Designing a minibinder against a Piscirickettsiaceae phosphotransferase

An exposed β-strand edge poses a particular chemical problem. Its backbone offers hydrogen bonds to a partner strand, but water can make those bonds too, so a binder must also find side chains that suit the surrounding surface. Here that surface mixes greasy residues with basic ones, and it belongs to a phosphotransferase from Piscirickettsiaceae, or possibly one domain of it.

The target sequence: MNDMLFDFDTVHRLIPHSDKMCLWEAVTAFDDDSVQCRTTRHLDPNHPLKRDGRLSKLHLIEFGAQTIAIHGGLKAQAGAENTASPSSKTPRPGYLASVKNITFGDFDPQTTVLTGQATQLMADDASKLYQFELQDQNGQTVCSGRALVIHPED

The starting binder, 66 residues long: MKLIIYVAYKDGKPKIFLIFETEEGLRIYIDINIKDEKEFEELINDIKNSDFDYEFASDSDFKLLQ

Structure prediction before any mutation:
Amino acid sequence: MNDMLFDFDTVHRLIPHSDKMCLWEAVTAFDDDSVQCRTTRHLDPNHPLKRDGRLSKLHLIEFGAQTIAIHGGLKAQAGAENTASPSSKTPRPGYLASVKNITFGDFDPQTTVLTGQATQLMADDASKLYQFELQDQNGQTVCSGRALVIHPED
Amino acid sequence: MKLIIYVAYKDGKPKIFLIFETEEGLRIYIDINIKDEKEFEELINDIKNSDFDYEFASDSDFKLLQ
């Protein structure tokens, strides 16, 4: 059964990082308020975030940030392709201003899969508030947090 | 990238505040809830063993960074 909505080539184009720093390999669900992502890339022994063969749980914050960036990128792409209700403004770039209330669960860096979700809780012209959550292969939460994305004026 | 670390206790539990300052001068404010002393030590050791250019802040430094 294929659960992939968007593959790595698509995810990579949405993230302003090199191929090596694109943490997620697939989007498995997407709608106006949320996105779900999946990866096994953390298992690569040459992963750029590993030190001495270990992936610190601090880097889960970046996984969360990238789920949010993917949601924003997909919304921008969907808006450009769907003109039934066009926006009055061109989307502005988003900058991560804060990630707060971060809580870690038990994290085994050798988990066979990481999944992540970002849910947009609020949005206005200047900012968006997201909740993110990441799970291991057993669906147990390894990291959660709340992030504020700002869209500064030109 | 510069990392500034401030440690506080709230309701008897440690809390780590991080401020990442990008080369462009943008600041990303991060706070982490810590469940116990073992997790606190683990996270601090991970930062110390990282490639981050870090420093610990005083209360007055923290106010200025907010």
């Amino acid at each position: 059964m294929n659960d992939m909505l968007f593959d790595f080539d698509t995810v990579h184009r949405l993230i302003p990082h090199s191929d090596k720093m694109c943490l997620w390999e697939a989007v498995t669900a997407f709608d106006d308020d949320s996105v779900q992502c999946r990866t096994t890339r953390h298992l690569d022994p040459n992963h750029p975030l590993k030190r001495d063969g270990r992936l610190s749980k601090l880097h889960l914050i970046e996984f969360g940030a990238q789920t949010i960036a993917i949601h924003g990128g997909l919304k921008a792409q969907a808006g450009a392709e769907n003109t039934a209700s066009p926006s009055s403004k061109t989307p502005r770039p988003g900058y991560l201003a804060s990630v707060k209330n971060i809580t870690f669960g038990d994290f085994d860096p050798q988990t066979t899969v990481l999944t992540g979700q970002a849910t947009q809780l609020m949005a206005d012209d200047a900012s968006k508030l997201y909740q993110f959550e990441l799970q291991d292969q057993n669906g147990q939460t390894v990291c959660s947090g709340r992030a504020l994305v700002i869209h500064p004026e030109d | 990238m510069k990392l500034i670390i401030y440690v506080a206790y709230k309701d008897g539990k440690p809390k780590i505040f991080l401020i990442f300052e990008t080369e462009e001068g943008l600041r990303i404010y991060i706070d982490i809830n810590i469940k116990d002393e073992k997790e606190f030590e683990e996270l601090i050791n991970d930062i110390k063993n990282s490639d981050f250019d870090y420093e610990f802040a005083s209360d007055s430094d923290f106010k200025l960074l907010q």

The binder lays its third strand along the target stretch from Y95 to F104. Its first helix sits against the target's S56, K57 and L58, and the following loop approaches the target's R51. Every structure and every effect on binding described here is computed, with no experiment behind it. Each trial makes one mutation in the template, meaning the best design so far.

Trial 1. Is N33V expected to reduce how well the binder holds on? The binder's N33, on the third strand, hydrogen-bonds to the target's N101 and T103 and pairs backbones with I102. Prediction: No, the hold is about the same. Valine keeps the backbone pairing and rests against N101. It may repay the missing hydrogen bonds with packing and its taste for strands. The template stays.

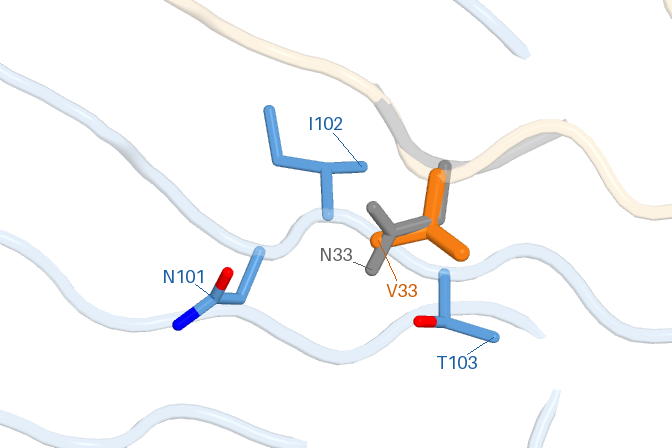
N33V by the target's N101, I102 and T103, with the old side chain gray, the new one orange and target residues blue. Dashes in these pictures mark polar contacts in a single prediction; some don't hold up in repeat predictions, and the text doesn't count them.

Trial 2. What effect does I28L have on computed affinity? The binder's I28, also on the third strand, packs against the target's L96. Prediction: Affinity increases. Leucine touches A97 and S98 as well as L96. It has the same atoms as isoleucine but branches farther from the backbone, which probably lets it cover more of the target strand. I28L joins the template.

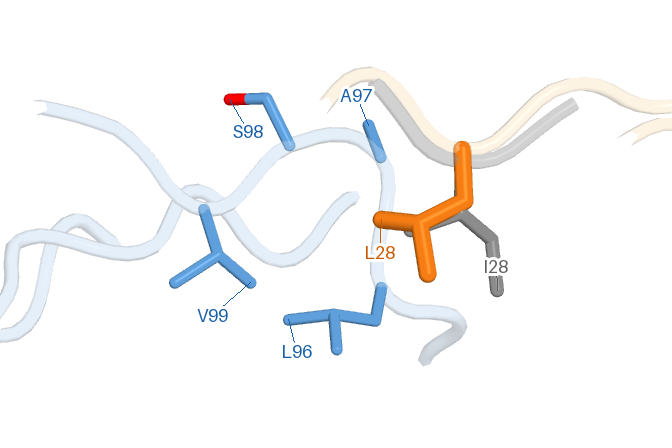
I28L beside the target's L96, A97, S98 and V99.

Trial 3. How does E39A affect the modelled favourability of binding? The binder's E39, in the first helix, lies against the target's K57 and forms a salt bridge with it. Prediction: It goes down sharply. Alanine makes no steady contact, and the binder's E42 also loses its bridge to K57, while L43 leaves the target's F104. New contacts with the target's L58 and R51 do not compensate. E39 seems to help seat the whole helix, and it stays.

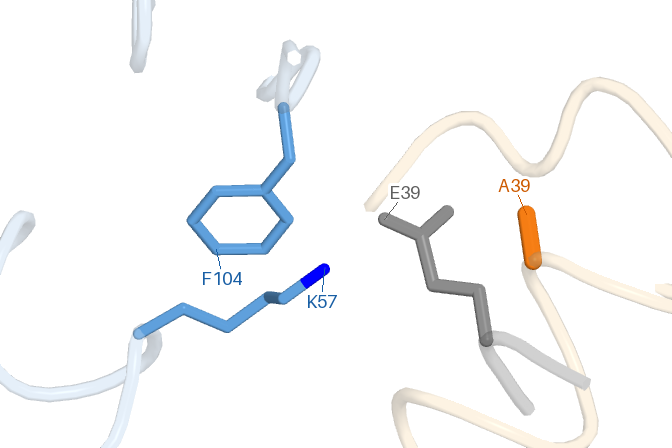
E39A with the target's K57 and F104.

Trial 4. Is the D31E variant predicted to bind worse? The binder's D31, on the third strand, pairs backbones with the target's V99 and I102, packs against K100 and hydrogen-bonds to the backbone of N101. Prediction: No, about equally. The longer acid keeps everything except the bond to N101, which therefore looks dispensable. The template retains aspartate.

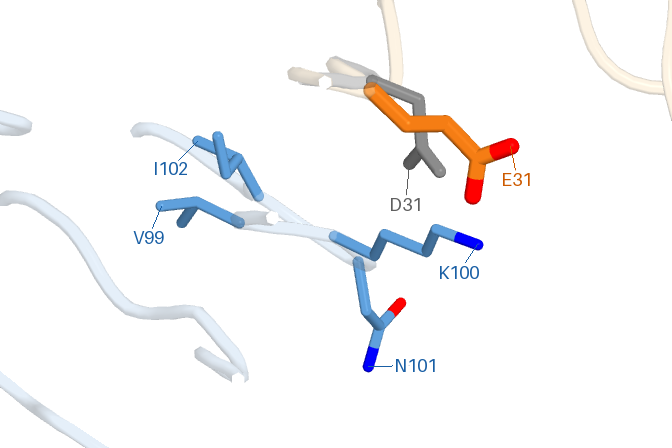
D31E alongside the target's V99, K100, N101 and I102.

Trial 5. Would Y29F be expected to hurt how the binder sticks? The binder's Y29 makes backbone hydrogen bonds with the target's A97 and V99. Prediction: No, likely no real effect. Phenylalanine makes the same bonds, and the tyrosine hydroxyl has no evident partner on the target to lose. The template is unchanged.

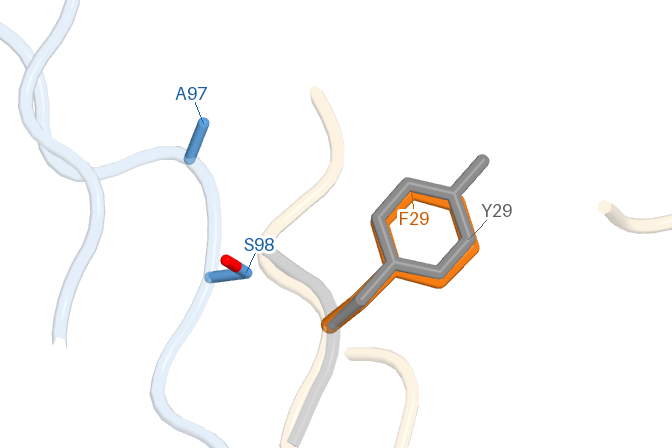
Y29F near the target's A97 and S98.

Trial 6. Could F62Y cost the binder some of its modelled grip? The binder's F62, in the second helix, has no steady contact with the target. Prediction: Yes, the grip loosens. Tyrosine makes no contact either. The binder's K35 moves away from the target's K57, but separating like charges should help, so the contacts do not explain the loss. F62 stays.

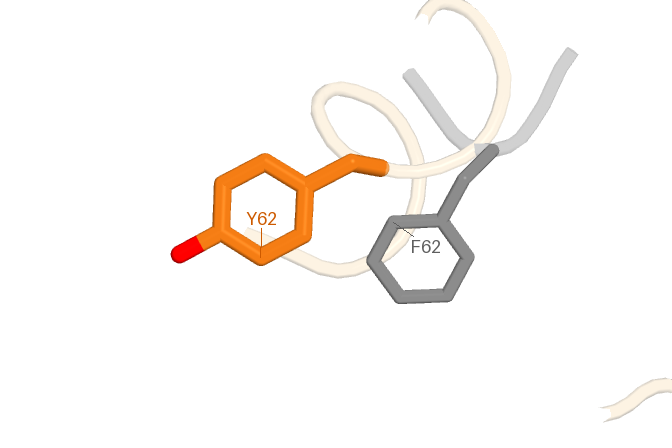
F62Y, with no target residue close enough to draw.

Trial 7. Does L43Y weaken the binder's predicted hold? The binder's L43, in the first helix, nestles against the target's K57, L58 and F104. Prediction: Yes, the hold is greatly reduced. The model can no longer place the binder with confidence, so there are no new contacts to trust. A long, rigid ring with a polar tip probably cannot fit where leucine does. The mutation is dropped.

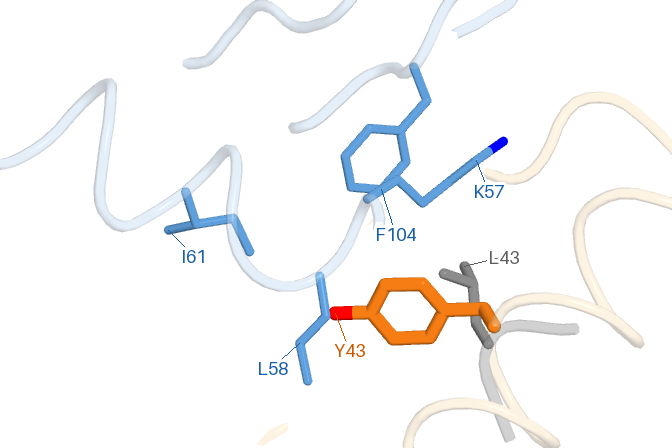
L43Y among the target's K57, L58, I61 and F104.

Trial 8. What does I30N do to the computed affinity? The binder's I30, on the third strand, only grazes the target's I61, V99 and I102. Prediction: Affinity decreases steeply. Asparagine does pack against I102, but it brings an amide into greasy surroundings, where it likely gives up water without finding hydrogen-bond partners. Even a lightly touching residue can matter, and isoleucine stays.

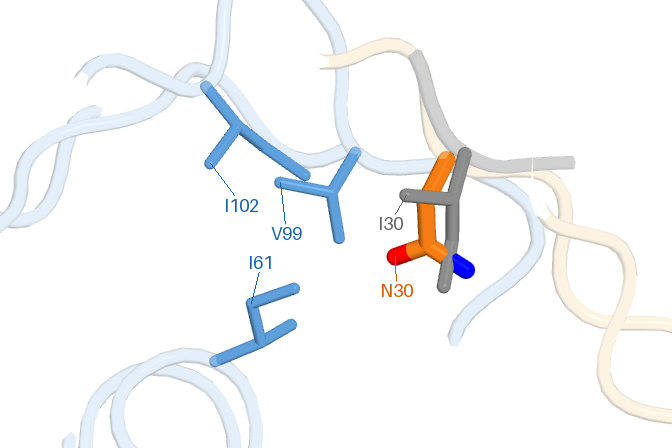
I30N facing the target's I61, V99 and I102.

Trial 9. How does the modelled favourability of binding respond to L26F? The binder's L26, early in the third strand, just brushes the target's Y95 in this template. Prediction: It is essentially unaffected. Phenylalanine finds no steady contact, even with an aromatic neighbour available. This end of the strand seems to contribute little, and the template keeps leucine.

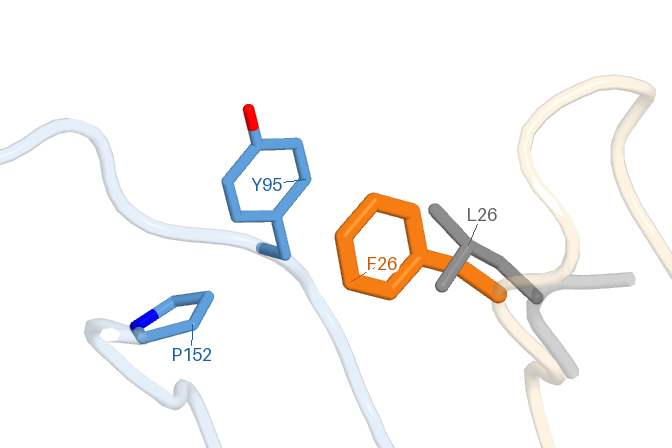
L26F near the target's Y95 and P152.

Trial 10. Is the D51R variant expected to bind worse? The binder's D51 is a loop residue that forms a salt bridge with the target's R51 in the starting design, though it makes only glancing contact in this template. Prediction: Yes, worse. The new arginine has no steady contact with the target. Putting a positive charge near another plausibly turns a loose attraction into repulsion. Aspartate stays.

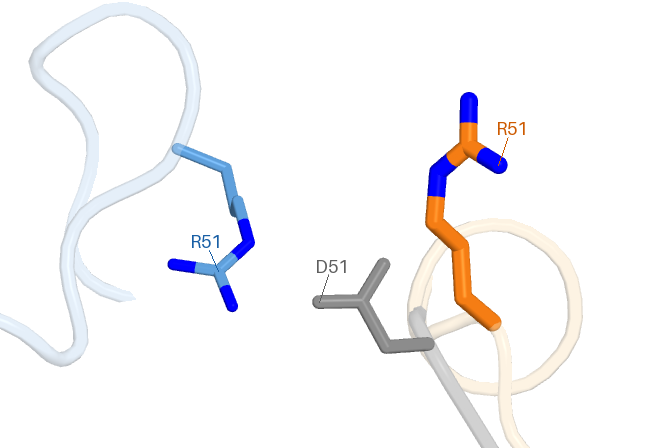
The binder's D51R mutation and the target's R51.

Trial 11. Would L28A make the modelled binder less sticky? The binder's L28 lies across the target's L96, A97 and S98. Prediction: Yes, it should hurt a great deal. Alanine scarcely reaches L96 and A97. Together with trial 2, this suggests that the position needs both hydrophobic bulk and a suitable shape, with leucine the best of the three residues. The template keeps it.

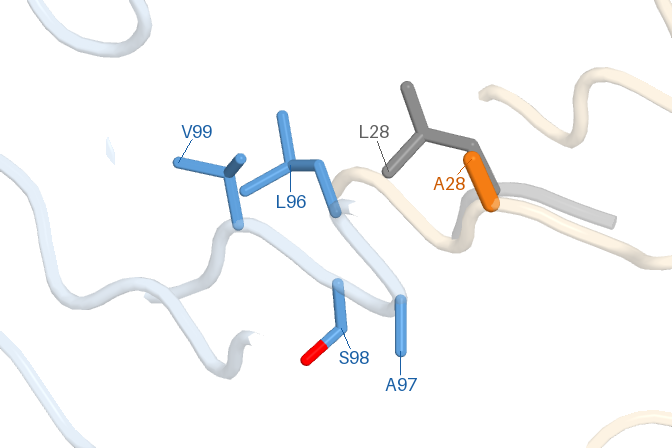
L28A beside the target's L96, A97, S98 and V99.

Trial 12. Could I32Y loosen the binder's computed grip? The binder's I32, on the third strand, packs against the target's I102 and F104. Prediction: Yes, the grip loosens drastically, and the binder's placement becomes uncertain. I32 shares F104 with the binder's L43, and tyrosine fares badly at both positions. The likely reason is that this hydrophobic patch has little spare room. I32 stays.

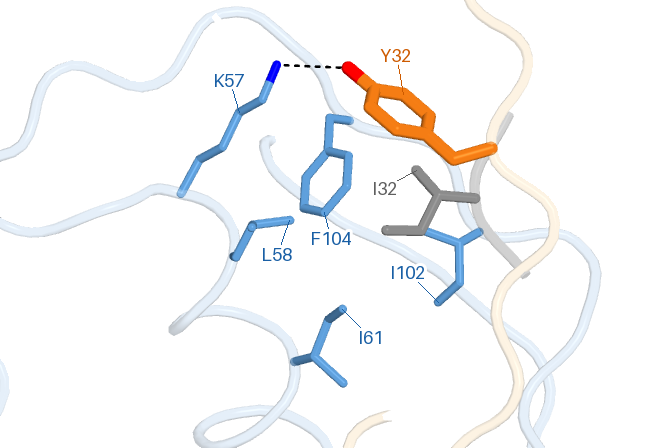
I32Y among the target's K57, L58, I61, I102 and F104.

Trial 13. Is D61E expected to reduce the binder's hold? The binder's D61 sits in the second helix, without any steady target contact. Prediction: No, the hold becomes firmer. Glutamate makes no steady contact either, so the interface offers no explanation. It generally suits helices better than aspartate and might steady the binder's own fold. D61E is carried forward.

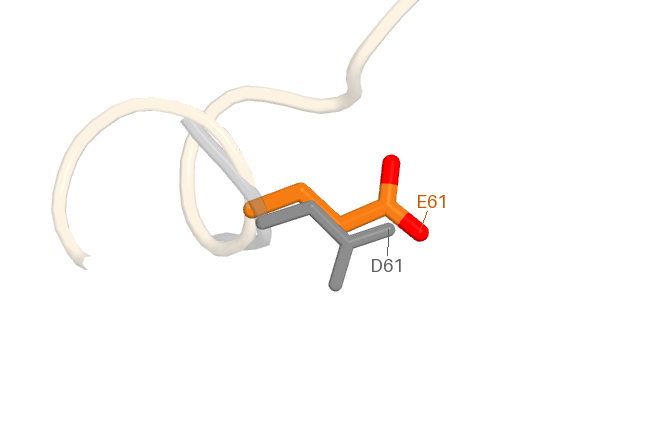
D61E, with no target residue near enough to show.

Trial 14. What is the effect of D31W on predicted affinity? The binder's D31 still pairs with the target's V99 and I102, rests on K100 and bonds to the N101 backbone. Prediction: Affinity falls a long way. Tryptophan keeps the pairing and the K100 contact but loses the N101 bond. Glutamate loses that bond harmlessly, so the likelier causes are the bulky ring or the missing negative charge beside K100. The mutation is discarded.

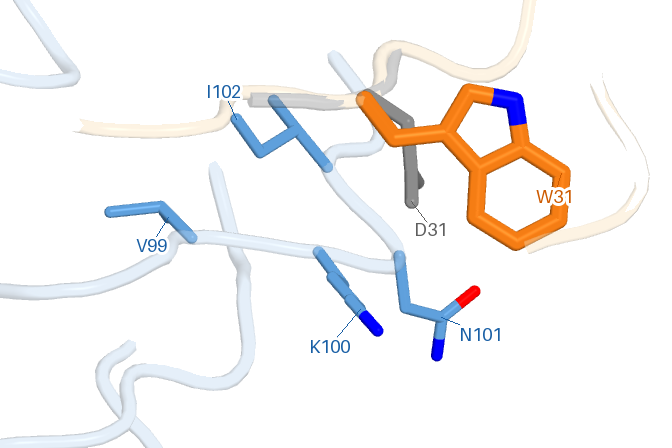
D31W alongside the target's V99, K100, N101 and I102.

Trial 15. How is the computed favourability of binding affected by K10E? The binder's K10, on the first strand, has no steady contact with the target. Prediction: It hardly moves. Glutamate is equally out of reach, and the binder's L26 slips off the target's Y95 at no apparent cost. Extra negative charge this far from the site seems to buy nothing, and the template keeps K10.

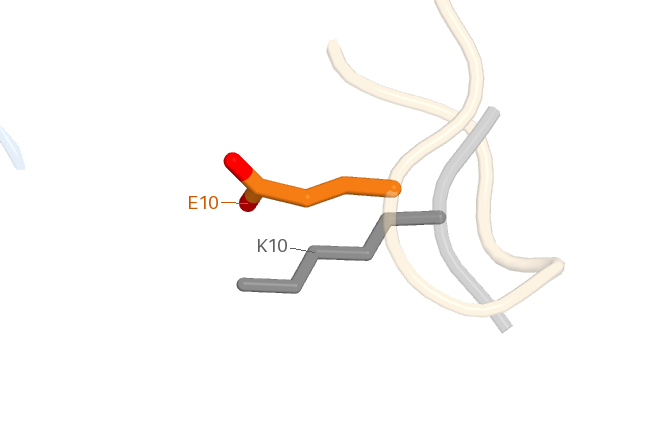
K10E, with no target residue within drawing range.

Trial 16. Is the Y29E variant predicted to be a weaker binder? The binder's Y29 meets the target's A97 and V99 through backbone hydrogen bonds. Prediction: Yes, weaker. Glutamate preserves those bonds and even adds a salt bridge to the target's K100. Since phenylalanine is tolerated, the ring may support the strand in a way that an exposed salt bridge cannot replace. Y29 stays.

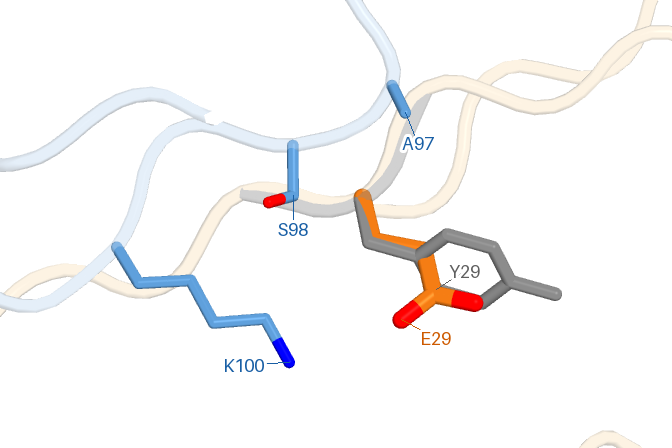
Y29E near the target's A97, S98 and K100.

Trial 17. Would S50D be expected to hurt binding? The binder's S50, in the loop after the first helix, lightly touches the target's R51. Prediction: Yes, it should hurt. Aspartate packs against R51, forms a salt bridge with it and hydrogen-bonds to the target's H59. However, the binder's N49 loses a backbone hydrogen bond to R51. That loss, or the cost of stripping water from the acid, may outweigh the gains. Serine stays.

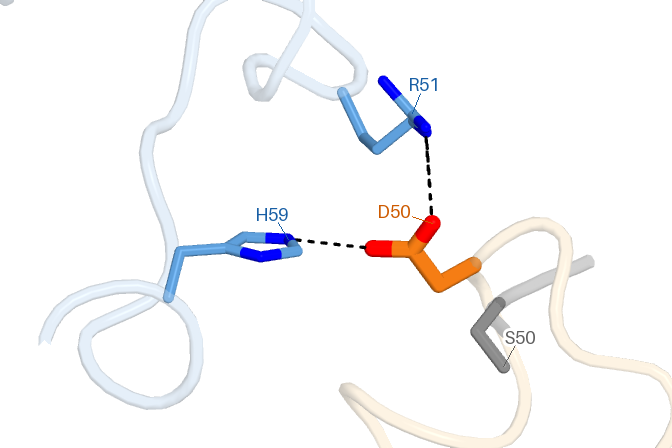
S50D with the target's R51 and H59.

Trial 18. Could I4Y cost the binder some of its modelled grip? The binder's I4 lies on the first strand and has no steady target contact. Prediction: No, the grip tightens. Tyrosine does not engage the target itself, but the binder's I30 now packs against the target's I61. The larger residue may adjust the binder's internal packing and bring I30 closer. I4Y enters the template.

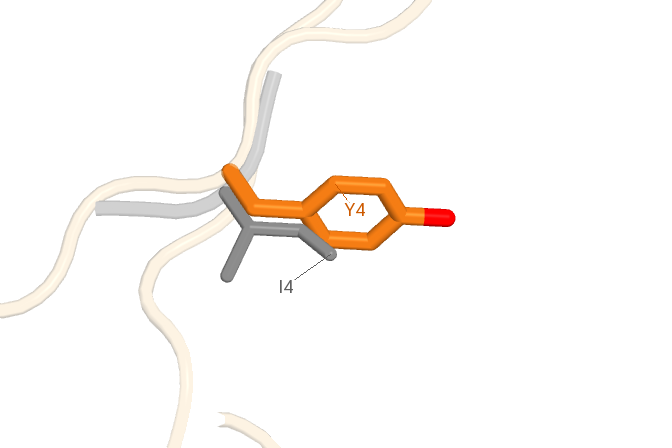
I4Y, with no target residue close enough to appear.

Trial 19. Does D31E reduce the predicted hold now that the template carries Y4 and E61? The binder's D31 has the same partners as before: the target's V99, K100, N101 and I102. Prediction: No, the hold is about the same. Glutamate again gives up the bond to the N101 backbone. Elsewhere, the binder's Y29 gains contact with the target's S98, and N33 bonds to N101. Either acid appears to serve, and the template keeps D31.

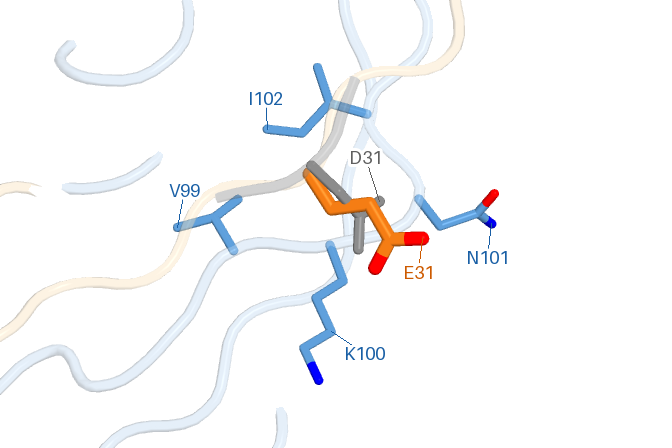
D31E in the updated template, with the target's V99, K100, N101 and I102.

The best design overall is the template from trial 18, carrying I4Y+I28L+D61E. It is predicted to bind far better than the starting design, and its interface is modelled with confidence. Only one of its three mutations touches the target directly.

Its sequence: MKLYIYVAYKDGKPKIFLIFETEEGLRLYIDINIKDEKEFEELINDIKNSDFDYEFASDSEFKLLQ

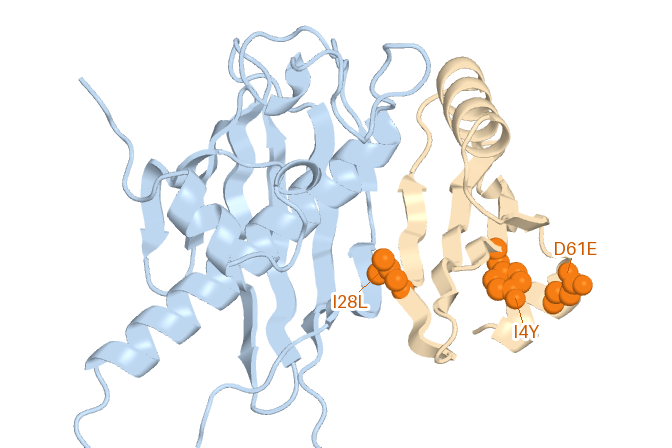
The final complex, with the target pale blue, the binder pale orange and the side chains that differ from the start as orange spheres.

So what does this target want? The predictions favor a binder strand whose positions 29, 31 and 33 pair with the target's backbone at A97, V99 and I102. An aromatic residue suits 29, either acid suits 31, and asparagine or valine serves at 33. Between these come aliphatic side chains: leucine at 28 over the target's L96 to S98, isoleucine at 30 against I61, and isoleucine at 32 against I102 and F104.

On the binder's first helix, they favor leucine at 43 against the target's L58 and F104, and glutamate at 39, which joins E42 in pairing with the target's K57. In the final model, the binder's D46 and D51 also form salt bridges with the target's R54 and R51. Away from the interface, tyrosine at 4, glutamate at 61 and phenylalanine at 62 are preferred, perhaps through their effects on the fold.

The changes to avoid are tyrosine at 32 or 43, tryptophan at 31, a polar amide at 30, alanine at 28 or 39, and a positive charge at 51. Nor is a new salt bridge reason enough to keep a mutation: acids at 29 and 50 each make one, and each is predicted to weaken binding.